Scientist: The target is a bacterial DUF5619 domain-containing protein: MTACKALTREMLSKPIDVRSPSGTVDFQTARRLAEEKARERLAEPMLLAWYDREAGTYSPKVECCDEHKPGWLVYAESRGGDVTVSVDREAYVFVFRSGP

The starting binder is an antibody Fv: VH: QVQLVQSGAEVKKPGSSVKVSCKASGGTFSFLDIHWVRQAPGQGLEWMGIIKIHLGQPYYNQRFKGRVTITADESTSTAYMELSSLRSEDTAVYYCARELDPFPNSDDYDVWGQGTLVTVSS VL: DIVMTQTPLSLSVTPGQPASISCRSSQSLLSSNGKTKLHWYLQKPGQSPQLLIYEASNRASGVPDRFSGSGSGTDFTLKISRVEAEDVGVYYCMQNKNMMMTFGQGTKLEIK

Folding the sequences together gives this model.
């Protein structure tokens, strides 16, 4: 698997910041916080992609070397991902779109 | 290069169910988004639903009123579409198709299965 | 839901003559990343649909340059500068802005 580039904040389109109460949370807590924030913009947010910096994991595992962005971010943007939530300064990033 | 190969033609009786398979090769199965589209004889293309495999999340055209179930098996790189309570008007060619790929990874943009004829006859 | 309307539904064209097919969507197909989620397909007799034009104006790999797409927002056009015998089939516009594949009704192109 080949990632194009490590994520930088400048790659994110209008990210919405969320700070966890403890400043360090696990993936499930981060996702719940992000979904809660996304509901302020979207009646039925649908998760498209995510990134976990500490674990070095992300989904989907997509190869994209020509866009100079991580493949999971390119995937989400091409599928209508217009709400991006950054938890604890990009410790986690989640991209959502509107549901049906 | 991703390829989609579908199961063979089926003849079914009204009221039964059919399950069409769509096996992917090439590329990484878990990050495919697979659509199902059907075409009755002499008719246009009708979208049935999609599955986002990396999330295991199917999404359906409400016109089918819950008769469609779309699933995927990552261990066999195969997506499935099951249509229940079959009627004669369900006679159609059923296609699986990949969502248009984000460039620039240079995979084919446009990947369709070969189609599966399902004939529903009494 | 996004409705896709194609006109005409049928064309009969002498080889060598131009053809033009219109597609109108009920909503703008411009997505938030600046891409227009309107695509054109040709289904030749007995075959699966094949992509001709993606994102309104980009020719897919292997598609001859006599095919061109244009338009933005809600109004789109596919043009064939000189129709050839191999171009027979049904042409569809398709949108995928809303996670669905919504097809127009199709335009059947025949050689006269």

Where do they meet?

Colleague: With each chain numbered sequentially, the target site includes helical Tyr75 and Arg79, strand residues Met46, Leu48 and Ser59, and a loop carrying Pro60 and Val62. On the binder, heavy Asp33 hydrogen-bonds to Tyr75 and forms a salt bridge with Arg79, heavy Phe31 rests on that loop, and light Met99 lies against Met46. All structures and binding effects here are computed, so experiments might show something different.

Scientist: After heavy H54L, heavy P104H and light N98W, does the binder bind more or less avidly?

Colleague: Less avidly, the prediction suggests. Originally, heavy His54 hydrogen-bonds to target Ser59 and the Leu48 backbone, heavy Pro104 rests on target Asp66, and light Asn98 grazes target Arg97. The variant cannot be placed reliably. Leucine's side chain cannot hydrogen-bond, which may contribute, but no edit is isolated.

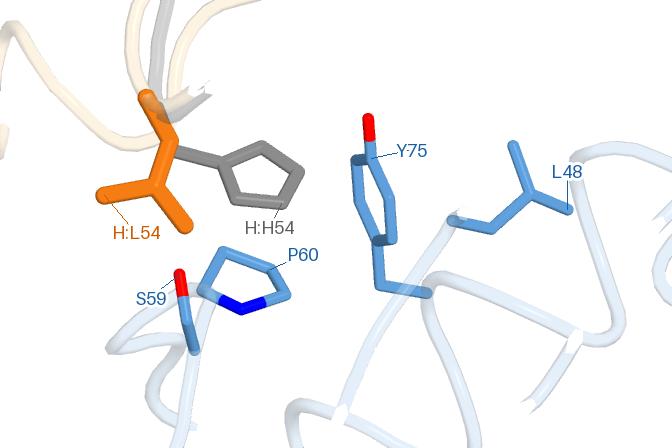
Heavy H54L overlaid on the earlier pose, with the old side chain gray, the new one orange, and target Leu48, Ser59, Pro60 and Tyr75 blue. Here and below, any dashes link polar atoms that lie close in one sampled model; only those that persist from model to model count as bonds in the text.

Scientist: If heavy L100Y went into the starting design, would the complex be more or less stable?

Colleague: Less stable, as modelled. Heavy Leu100 only brushes target Arg79, and with tyrosine the binding arrangement is uncertain, so contacts cannot explain the decline.

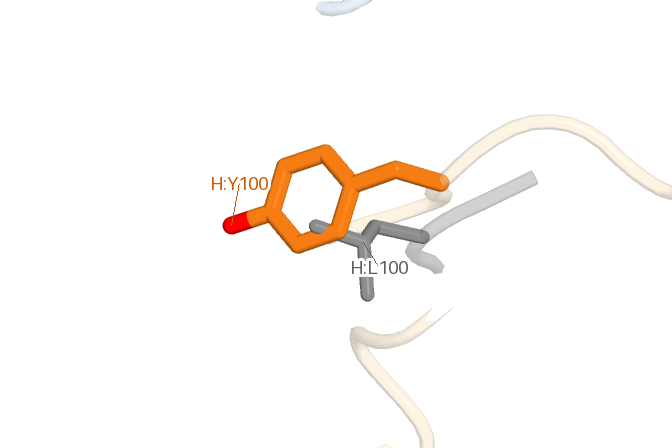
Heavy L100Y, with no target residue near enough to draw.

Scientist: Is the heavy L100W variant predicted to strengthen or weaken binding?

Colleague: Predicted to weaken it, again without a dependable pose. Both aromatic replacements fare worse, so perhaps this loop position accommodates large rings poorly. The starting design stays.

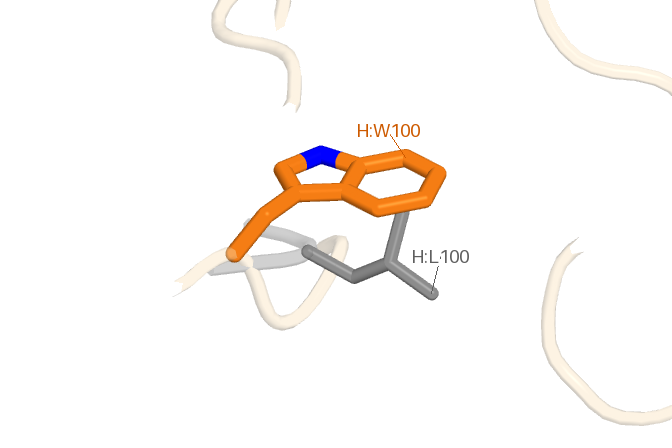
Heavy L100W, with no target residue within drawing range.

Scientist: Do heavy Q57E and E99D weaken or strengthen binding?

Colleague: They strengthen predicted binding greatly, and both carry forward. Heavy Gln57 has no lasting contact, whereas Glu57 forms a salt bridge with target Arg31. Heavy Glu99 hardly meets target Arg79, whereas the shorter Asp99 forms a salt bridge with it. The backbones of heavy Asp101 and Pro102 also gain hydrogen bonds to Arg79, though light Asn33 loses its bond to target Glu77. Well-placed acids seem to suit these arginines, but the edits share the credit.

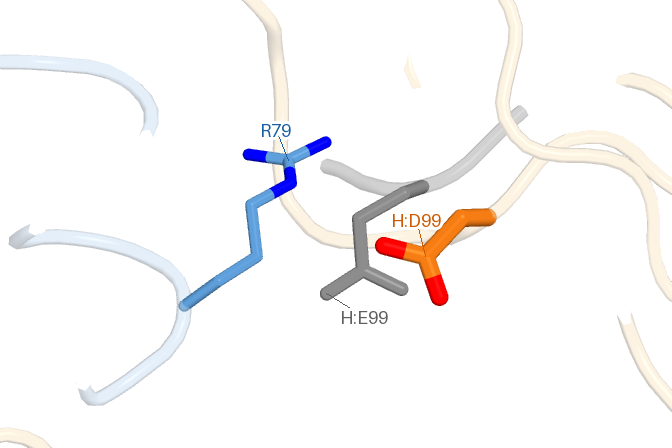
Heavy E99D beside target Arg79.

Scientist: True or false: relative to the best design so far, heavy Y59F with light S32G would favor binding.

Colleague: False; they are expected to disfavor it. Either ring at heavy 59 contacts target Met46 and Pro100, and neither residue at light 32 holds a contact. The losses lie elsewhere: heavy Lys52's hydrogen bond to target Tyr75, and packing by heavy Phe103 and Pro104 against target Pro60 and Val62, respectively. The effect may be indirect.

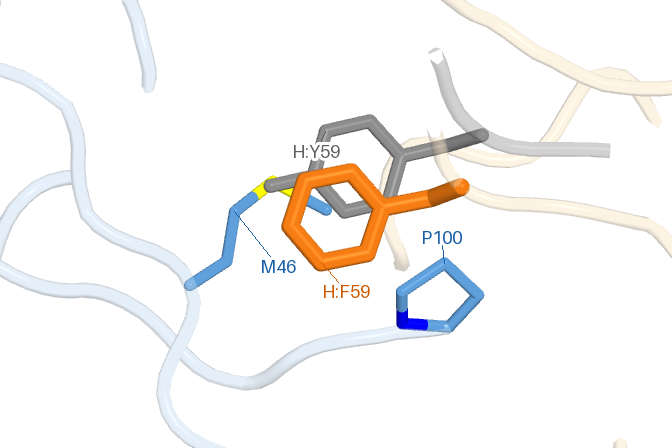
Heavy Y59F with target Met46 and Pro100.

Scientist: After heavy D99A, F103R and P104A, is binding more or less avid?

Colleague: Far less avid, by prediction, with no trustworthy pose. Alanine cannot keep heavy Asp99's salt bridge. Beforehand, heavy Phe103 and Pro104 both cover target Val62 and Tyr75, a largely nonpolar patch that a charged arginine and a small alanine plausibly suit poorly. Their separate costs are unknown.

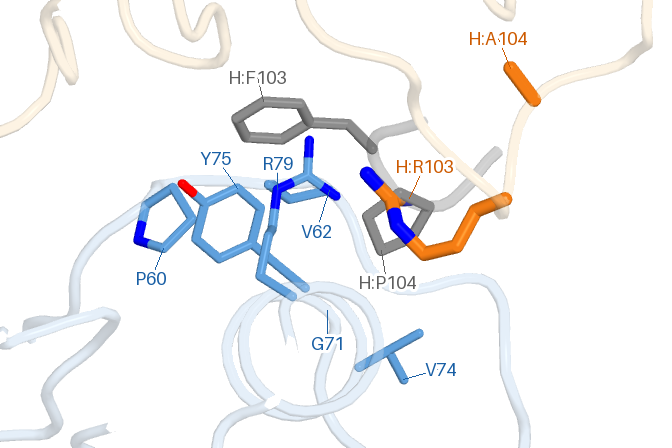
Heavy F103R and P104A overlaid on the earlier pose, with target Pro60, Val62, Gly71, Val74, Tyr75 and Arg79.

Scientist: With heavy F103Y, heavy S106G and light K97S, would the complex be more or less stable?

Colleague: More stable, as computed, and all three are kept. The heavy 103 ring shifts from target Pro60, Val62 and Tyr75 to Arg79. Heavy Gly106 now grazes target Cys65, whose backbone gains a hydrogen bond with that of heavy Pro104. Light 97 retains its backbone bond to target Arg97. Glycine's flexibility might help the loop settle, but its contribution is not isolated.

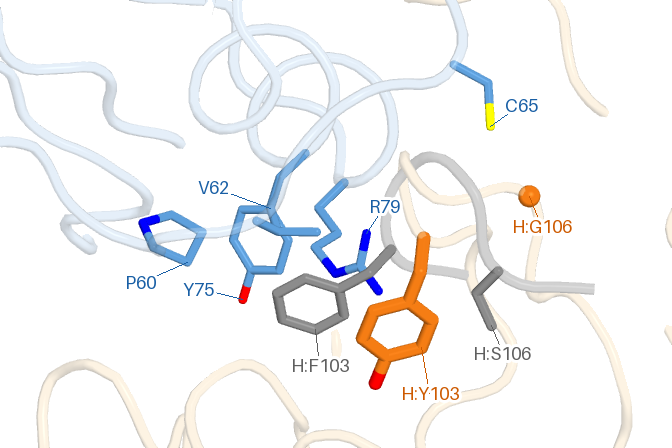
Heavy F103Y and S106G with target Pro60, Val62, Cys65, Tyr75 and Arg79.

Scientist: Is heavy H54S with light N98D predicted to strengthen or weaken binding?

Colleague: Predicted to weaken it sharply. Heavy Ser54 still touches target Pro60 but lacks histidine's hydrogen bonds to Leu48 and Ser59 and its packing against Tyr75. Light 98 stays marginal, and the bond to target Cys65 disappears. Serine is probably too short to replace the ring, though the light edit may also matter.

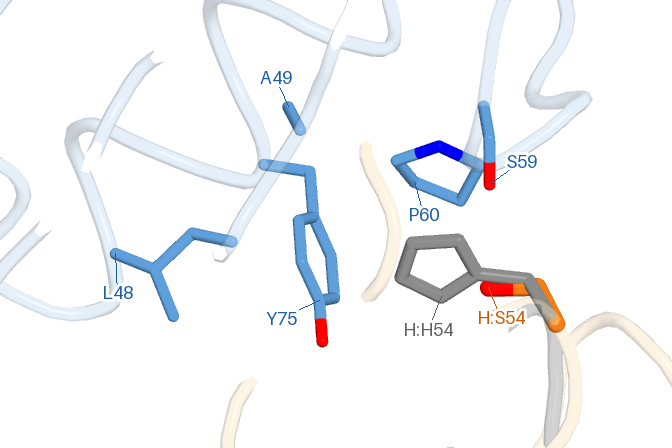
Heavy H54S with target Leu48, Ala49, Ser59, Pro60 and Tyr75.

Scientist: Do heavy Y103L and light S32G weaken or strengthen binding?

Colleague: They weaken modelled binding. Heavy Leu103 meets target Tyr75 instead of Arg79, light 32 loses its faint touch on target Gly80 and Asp82, and the Cys65 bond goes. An aromatic ring may fit heavy 103 better, but light S32G now appears in two weaker variants and could be responsible.

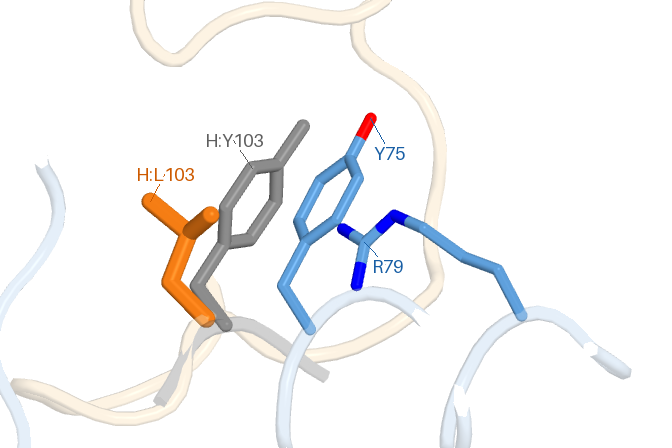
Heavy Y103L with target Tyr75 and Arg79.

Scientist: True or false: heavy F31N, heavy P104I and light A60F would favor binding over the best design so far.

Colleague: False; predicted binding falls. Heavy Pro104 nestles among target Val62, Cys64, Gly71, Val74 and Tyr75, while isoleucine finds no stable contact. Heavy Asn31 adds a hydrogen bond to the target Lys61 backbone, and light 60 stays uninvolved. Losing proline's compact fit probably outweighs the gains.

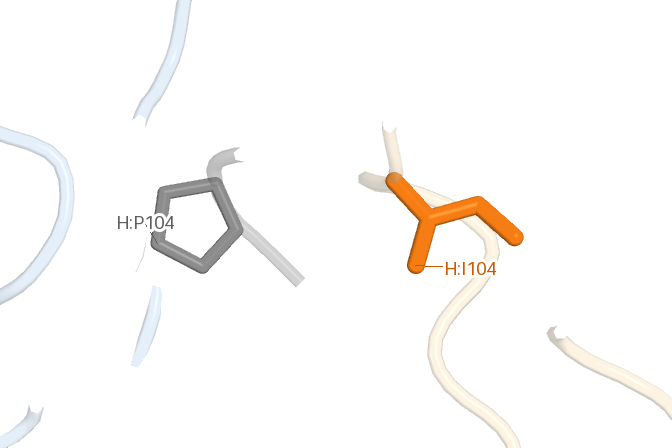
Heavy P104I, with the old binder overlaid on the new pose and no target residue close enough to draw.

Scientist: After heavy K52L, does the binder bind more or less avidly?

Colleague: Much more avidly, the prediction says, so it joins the best design so far. Heavy Lys52 contacts target Leu48 and hydrogen-bonds to Tyr75, but puts positive charge near Arg79. Leucine instead rests against target Met46, and heavy Tyr103 gains contact with target Pro60 and Val62. This edit alone earns the credit, probably by relieving repulsion and adding nonpolar packing. The Cys65 bond is lost, so it appears dispensable.

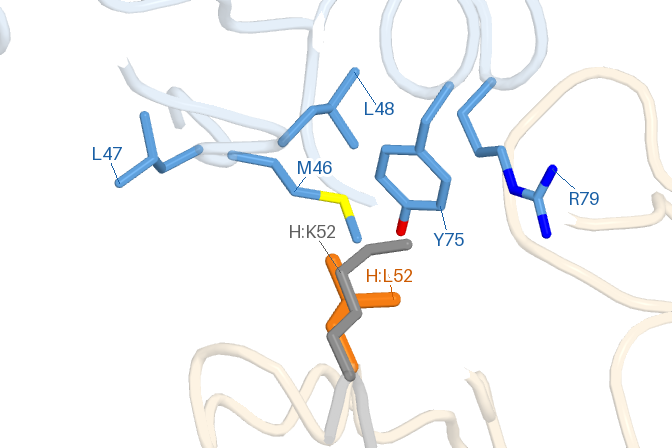
Heavy K52L with target Met46, Leu47, Leu48, Tyr75 and Arg79.

Scientist: If heavy P104Y went in, would the complex be more or less stable?

Colleague: Less stable, in the model. Tyrosine keeps contact with target Val62 and Tyr75 but loses Gly71 and Val74. Heavy Asp101 gains a salt bridge to target Arg79, yet it and heavy Pro102 lose their backbone bonds there. Proline's rigid ring may support the loop's shape as well as its packing.

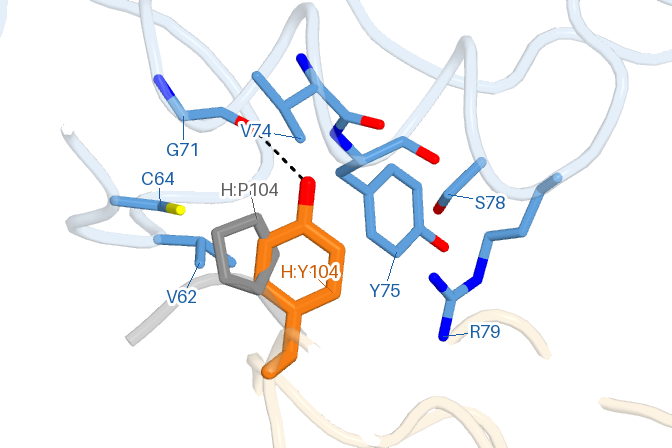
Heavy P104Y with target residues including Val62, Gly71, Val74, Tyr75 and Arg79.

Scientist: Is the variant with heavy H54L, P104N and N105I predicted to strengthen or weaken binding?

Colleague: Predicted to weaken it severely. It replaces heavy His54 and Pro104 along with heavy Asn105, which hydrogen-bonds to the target Glu63 backbone. No reliable pose emerges, so blaming those lost interactions is an inference.

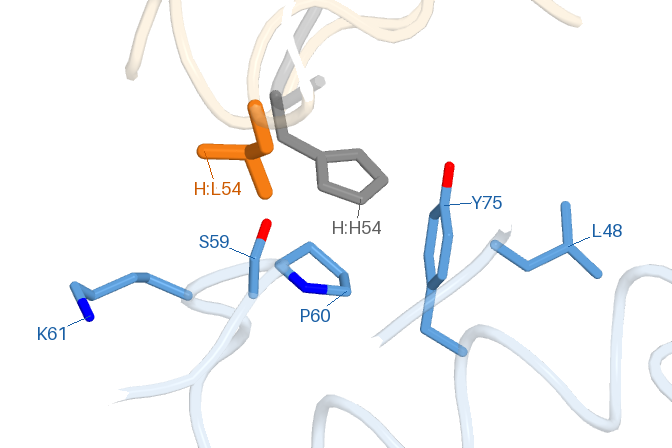
Heavy H54L with target Leu48, Ser59, Pro60, Lys61 and Tyr75.

Scientist: Do heavy F31Y, heavy H54N and light M100Y weaken or strengthen binding?

Colleague: They weaken computed binding. Heavy Tyr31 and Asn54 both hydrogen-bond to the target Lys61 backbone, and light 100 stays against target Pro100. Heavy Asn54 still bonds to target Ser59 but gives up the Leu48 bond and Tyr75 packing. New hydrogen bonds apparently cannot replace histidine's fit, although the other edits cloud that reading.

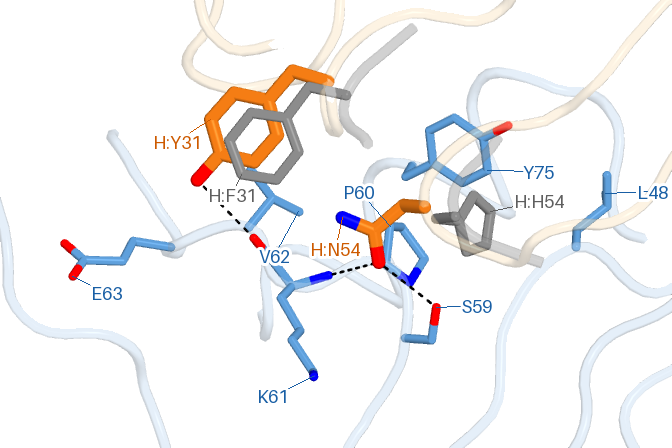
Heavy H54N and F31Y with target residues including Leu48, Ser59, Lys61, Val62 and Tyr75.

Scientist: True or false: heavy L100A, heavy D107L and light N33K would favor binding over the best design so far.

Colleague: False; predicted binding is about the same, and they are not kept. Neither heavy position holds a contact before or after. Light Asn33 skims target Glu77, while lysine forms a salt bridge with it but approaches positive target Lys69. Attraction and repulsion may cancel.

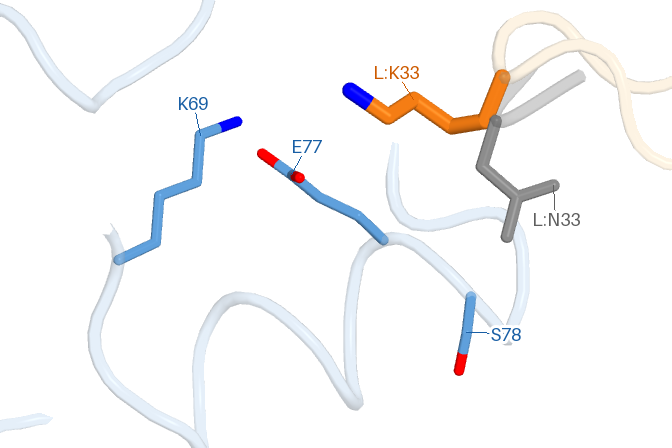
Light N33K with target Lys69, Glu77 and Ser78.

Scientist: Which design is best overall?

Colleague: The one carrying heavy K52L, Q57E, E99D, F103Y and S106G with light K97S, predicted to bind far better than the start: VH: QVQLVQSGAEVKKPGSSVKVSCKASGGTFSFLDIHWVRQAPGQGLEWMGIILIHLGEPYYNQRFKGRVTITADESTSTAYMELSSLRSEDTAVYYCARDLDPYPNGDDYDVWGQGTLVTVSS VL: DIVMTQTPLSLSVTPGQPASISCRSSQSLLSSNGKTKLHWYLQKPGQSPQLLIYEASNRASGVPDRFSGSGSGTDFTLKISRVEAEDVGVYYCMQNSNMMMTFGQGTKLEIK

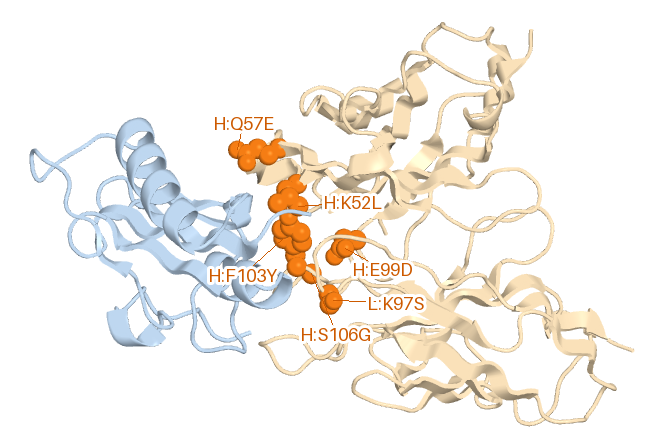
The final complex, with the target pale blue, the binder pale orange and side chains that differ from the start as orange spheres.

Scientist: What does this target want from a binder?

Colleague: The predictions favor acids at heavy 33 and 99 facing target Arg79, another at heavy 57 facing target Arg31, and nonpolar leucine at heavy 52 against target Met46. They favor histidine at heavy 54 for combined hydrogen bonding and packing, with proline at heavy 104 and probably an aromatic at heavy 103 over target Val62 and Tyr75. Heavy Phe31 and Tyr59 and light Met99 and Met100 add packing.

They disfavor lysine at heavy 52 near target Arg79, large rings at heavy 100, and every tried variant replacing heavy His54 or Pro104. Support is clearest at heavy 52, 100 and 104, where single edits isolate the effect.